The target is a DUF6916 domain-containing protein from an Acidobacteriota bacterium.

Target sequence: MLDQLTIETFEPLVGTTFWLHTQDETGRRKIQLRLERAAKVMESEAAHLPRNPFSLYFLGPGSIYLEQKIYHLTQEDAFPEGLDIFLVPISKEANGYQYEAVFV

Starting nanobody, numbered sequentially like the target: QVQLQESGGGLVQAGGSLRLSCAASGSTSGFYIMGWYRQAPGKEREFVAAIFSGGSTRYADSVKGRFTISRDNAKNTVYLQMNSLKPEDTAVYYCAVLLREHPFGMYWGQGTQVTVSS

This is the structural model for those sequences.
Amino acid sequence: MLDQLTIETFEPLVGTTFWLHTQDETGRRKIQLRLERAAKVMESEAAHLPRNPFSLYFLGPGSIYLEQKIYHLTQEDAFPEGLDIFLVPISKEANGYQYEAVFV
Amino acid sequence: QVQLQESGGGLVQAGGSLRLSCAASGSTSGFYIMGWYRQAPGKEREFVAAIFSGGSTRYADSVKGRFTISRDNAKNTVYLQMNSLKPEDTAVYYCAVLLREHPFGMYWGQGTQVTVSS
């Protein structure tokens, strides 16, 4: 299932909005993430893996910090039912927090 | 089983045009994504263009304004109109789809060669 996904599934989605679904004290929340980039991992690291590994980079709002965790993300065009994706915060930038999802 | 049949490749002079077609069969619920990718000799496969089930389109920066993706839902066929071709567009072009009933990975065609001479 998730292990069958490849970078090519996400390349057409670069620049589009993903919605992160979470819950806080006030109820269910949706947080907008922009898929900023999809990038392959170095080929030498991929030689023994069942698929070529890749990373997705998301930009989220600077007002909300998302801890390292599995989140449910939807995308209107390709994943309306969603995917459960492990996100890792990697930086804070002027326009928000950046997160990485690694697919191995 | 999903089957993808590409056609329309060939040799063309720089500045010329080609139209690629990809006929898809075997889907029961249609596609989230229908797209084109290409691989030049010695390079990694790269995204070219995609059309989504809702009709919106996406393009790689290198082809914007020159290539147009479209589809015929009745025929389950996607097209890539390639205008103002450059030698850099030389590659094997692959059709790929993301199925609605099985969105776990792309299904790929066998590819069609496009060669743009200078």

All structures and binding effects here are computational predictions, not experimental measurements.

The first mutant carries F52L and F104H. Binder F52 rests on target P12, L13 and D77, while F104 touches target M1 and hydrogen-bonds to L5, backbone to backbone. Once these substitutions are introduced, the predicted interaction strengthens, making this the reference. L52 keeps L13 and D77, H104 meets M1 and Q4, and binder S53 and G54 gain hydrogen bonds to D77. The smaller leucine may let CDR2 settle closer.

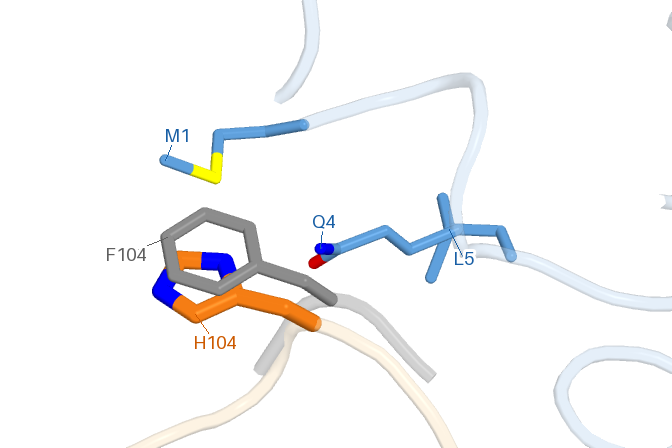
F104H beside target M1, Q4 and L5, with the old side chain gray, the new one orange and target residues blue. In every panel, a dashed line is a polar contact in that particular model; the text follows the consensus of the predictions, so the two can differ.

Next come I33V and S53T. Binder I33 contacts target P12 and A78, and S53 hydrogen-bonds to the D77 backbone. With this pair, the modelled association seems to deteriorate sharply. V33 reaches only P12, T53 merely grazes D77, and binder G54 loses its bond there. Threonine's extra methyl may disturb the loop.

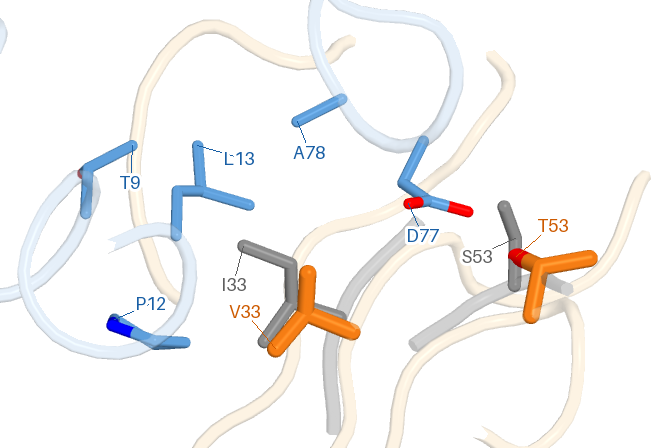
I33V and S53T near target P12, D77 and A78.

Another mutant combines Y32F, S53H, G105F and M106A. Y32 lies against target A78 and P80, S53 bonds to D77, G105 skims Q4 and L5, and M106 touches T9. The predicted verdict is a severely impaired binder. No reliable bound structure emerges, so contacts cannot explain the loss.

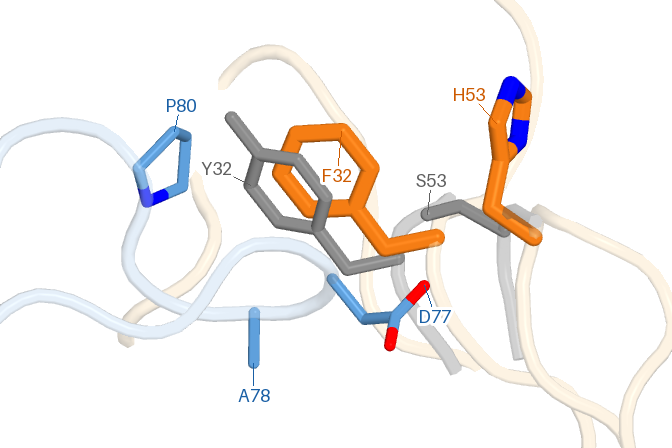
Y32F and S53H near target D77, A78 and P80.

Y32N, L52M, G54N and M106H replace residues touching target A78 and P80, L13 and D77, D77, and T9, respectively. According to the prediction, this mutant binds far worse than the reference. N32 bonds to the D77 backbone, M52 trades L13 for P12, and H106 adds E8. However, binder positions 53 and 54 lose their bonds to D77, which may outweigh those gains.

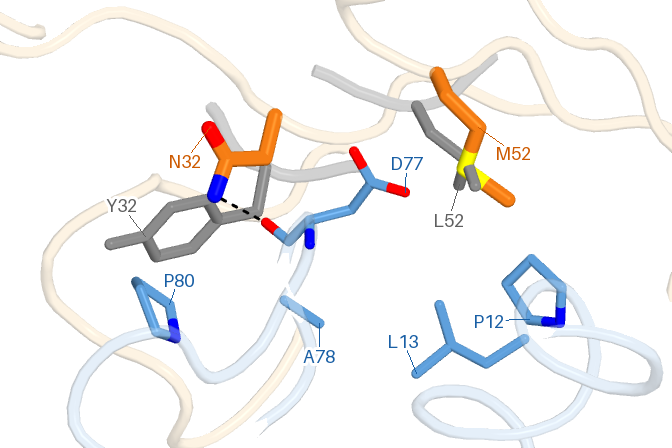
Y32N and L52M among target P12, L13, D77, A78 and P80.

L52R with S53T alters the leucine on target L13 and D77 and the serine bonded to D77. In the calculation, the pair appears to compromise binding badly. R52 bonds to the target backbone at P12 and V14, but binder positions 52 to 54 all let go of D77. New hydrogen bonds apparently cannot replace that anchor.

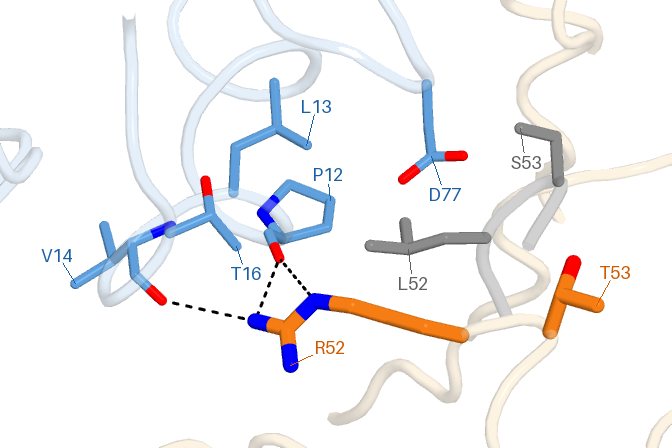
L52R and S53T near target P12, L13, V14 and D77.

Y32R and H102S change the tyrosine on target A78 and P80 and a CDR3 histidine with no lasting contact. Per the model, they probably enhance recognition, and this mutant becomes the reference. R32 keeps the same partners and S102 stays free, so contacts do not explain the gain. A positive charge may suit this acidic stretch of the target.

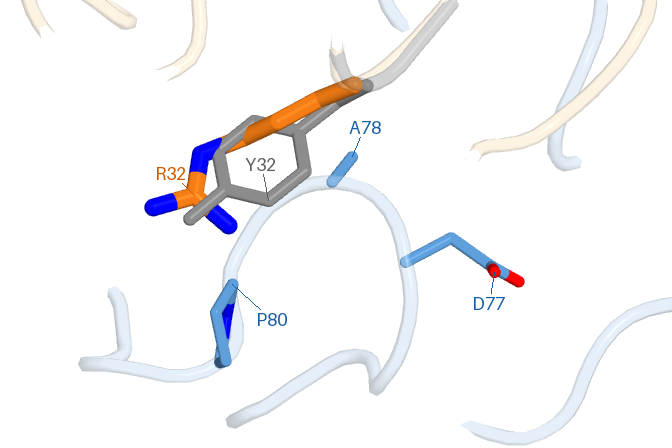
Y32R beside target D77, A78 and P80.

The following mutant carries R58Y and H104Y. Binder R58 bonds to the target's V14 backbone, while H104 now only brushes M1, Q4 and L5. Once both tyrosines are introduced, the predicted interaction weakens greatly. Y104 meets M1 and Q4 and bonds to L5, but Y58 only leans on T16. Losing the V14 bond is a plausible cost.

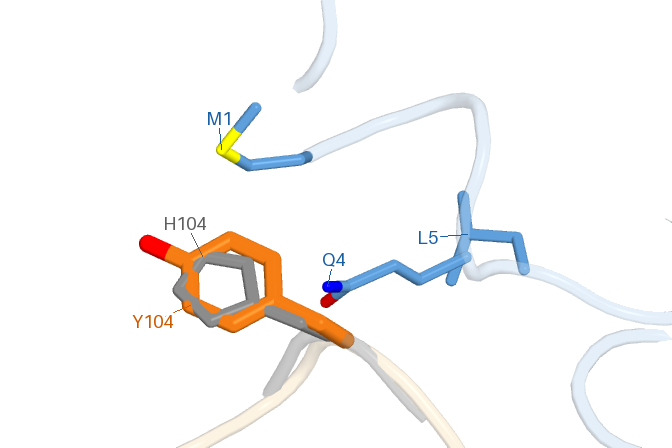
H104Y beside target M1, Q4 and L5.

R58Q and L98N replace the arginine bonded to target V14 and the CDR3 leucine on T9 and A78. With these, the computed association seems to deteriorate drastically. The model cannot place the binder with confidence, though a polar amide would plausibly suit leucine's nonpolar contacts poorly.

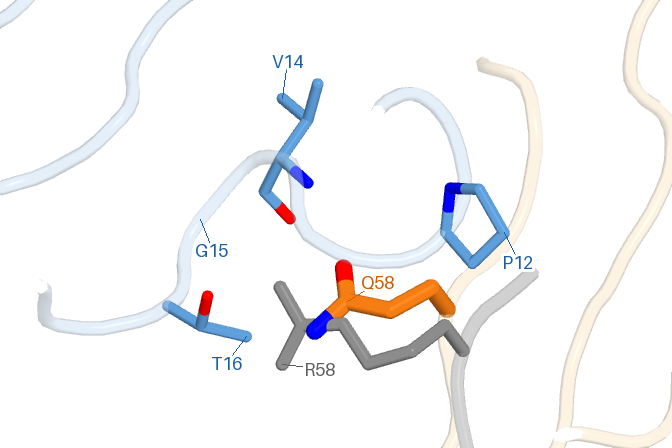
R58Q near target P12, V14 and T16.

Next are A50L, L52I, G105T and M106D. Binder A50 sits on target P12, L52 on L13 and D77, G105 lightly on Q4 and L5, and M106 on T9. The computed verdict is a heavily impaired binder. Without a dependable complex, crowding at P12 or repulsion between D106 and target E8 remain guesses.

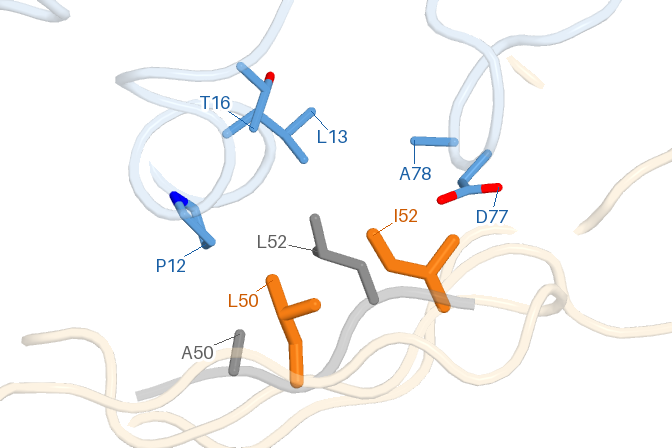
L52I and A50L near target P12, L13 and D77.

L98E and G105Y change the leucine on target T9 and A78 and the glycine skirting Q4 and L5. The prediction has this mutant binding far worse than the reference. E98 hardly reaches T9, A78 or F79, and Y105 finds no stable partner. A carboxylate is probably unwelcome on this largely nonpolar patch.

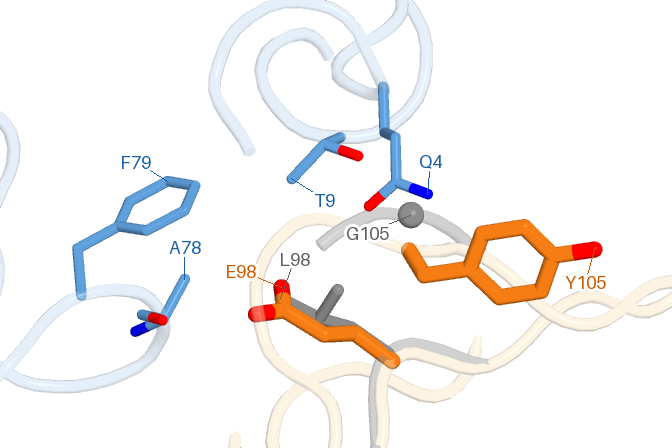
L98E and G105Y near target Q4, T9, A78 and F79.

Another mutant joins R32G, G54A, R58Q and L98M. R32 covers target A78 and P80, G54 bonds to D77, R58 bonds to V14, and L98 touches T9 and A78. In the model, the set appears to compromise binding severely. A54 keeps its bond and M98 adds F79, but G32 and Q58 make only faint contact, suggesting that the arginines' interactions are missed.

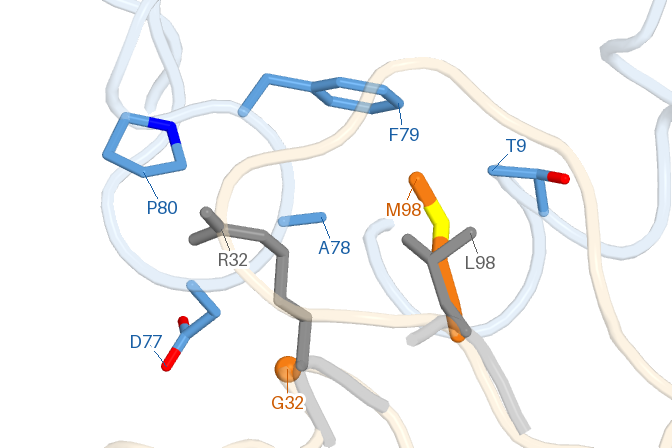
L98M and R32G near target T9, A78, F79 and P80.

R32Y and R58K again replace the arginines, one on target A78 and P80, the other bonded to V14. Per the model, they probably impair recognition. Y32 and K58 preserve those contacts, though binder S53 loses a bond to D77 and L98 shifts from A78 to F79. The drop is milder than in the preceding mutant, perhaps because more of the interface survives.

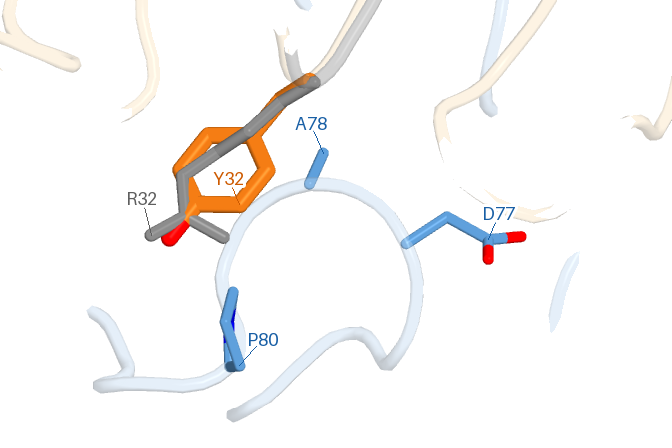
R32Y beside target D77, A78 and P80.

I33L, R58N, H104F and G105H come together. I33 touches target P12, L13 and A78, R58 bonds to V14, and H104 and G105 skim the target's N-terminus. Once they are introduced, the predicted interaction strengthens, giving a new reference. N58 bonds to the backbone of P12 and V14, and the restored F104 nestles against M1, L5 and L83. Binder R32 also gains a bond to the A78 backbone. L33 keeps only P12 and H105 has no firm partner, so the amide and the phenyl ring are likelier contributors, though neither is tested alone.

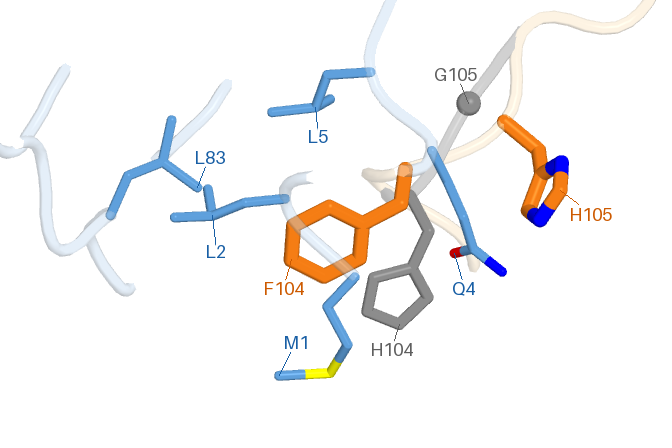
H104F and G105H near target M1, Q4, L5 and L83.

L52N and M106H replace the leucine on target L13 and D77 and a methionine now only grazing E8 and T9. With them, the predicted association seems to deteriorate steeply. No trustworthy complex forms, but losing nonpolar contact with L13 could contribute.

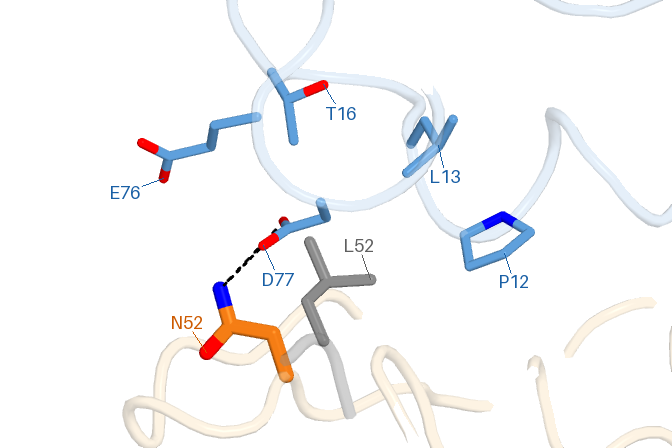
L52N near target P12, L13 and D77.

A50P and S53T alter the alanine on target P12 and the serine bonded to D77. The modelled verdict is a greatly impaired binder. P50 still touches P12 and T53 bonds to D77, yet binder L52 leaves L13, G54 releases D77, and N58 loses its P12 bond. Every S53T mutant loses that G54 bond, hinting that the branched side chain displaces CDR2.

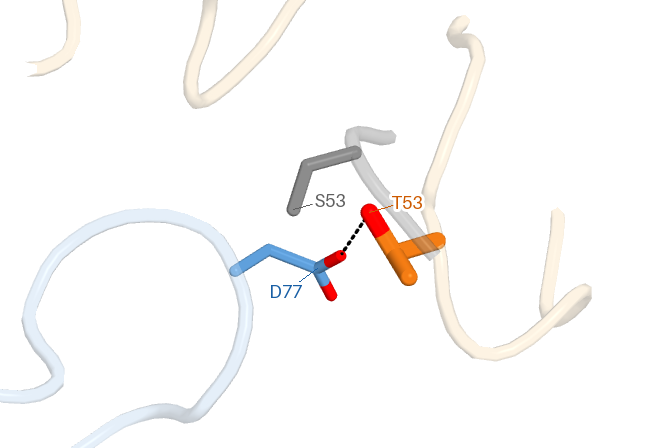
S53T beside target D77.

R32L and N58T replace an arginine that bonds to target A78 and forms a salt bridge with E81, and the asparagine bonded to P12 and V14. According to the prediction, this mutant binds far worse than the reference. L32 merely rests on A78, and T58 holds P12 but not V14. The lost polar interactions probably outweigh small gains elsewhere.

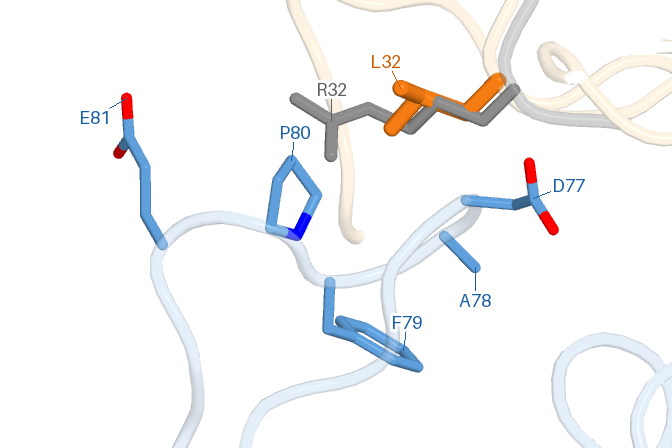
R32L near target D77, A78, P80 and E81.

The best design is therefore the reference carrying Y32R, I33L, F52L, R58N, H102S and G105H, with F104 restored. Its interface is modelled confidently, and it is predicted to bind far better than the start.

Final sequence: QVQLQESGGGLVQAGGSLRLSCAASGSTSGFRLMGWYRQAPGKEREFVAAILSGGSTNYADSVKGRFTISRDNAKNTVYLQMNSLKPEDTAVYYCAVLLRESPFHMYWGQGTQVTVSS

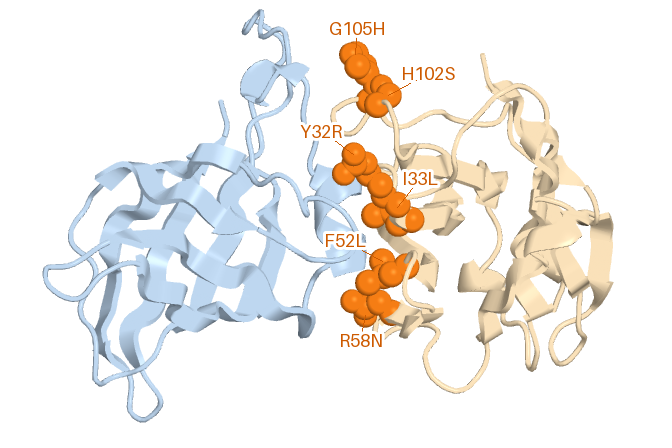
The final complex, with the target pale blue, the binder pale orange and side chains differing from the start as orange spheres.

The predictions favor a binder that covers target P12 and L13 with nonpolar side chains (L33, F47, A50 and L52) and holds target D77 through a small S53 and the G54 backbone. They favor arginine at binder 32 for target A78 and E81, a hydrogen-bond donor such as asparagine at 58 for the P12 and V14 backbone, and phenylalanine at 104 for hydrophobic M1, L5 and L83. Framework Y37 and W108 on target E8, and E44 paired with target K40, are present from the start but never varied.

They disfavor branching or bulk at binder 53, polar residues at 52 and 98, and replacing A50 or M106. Because substitutions always come in groups, these preferences are inferences from combinations rather than isolated effects.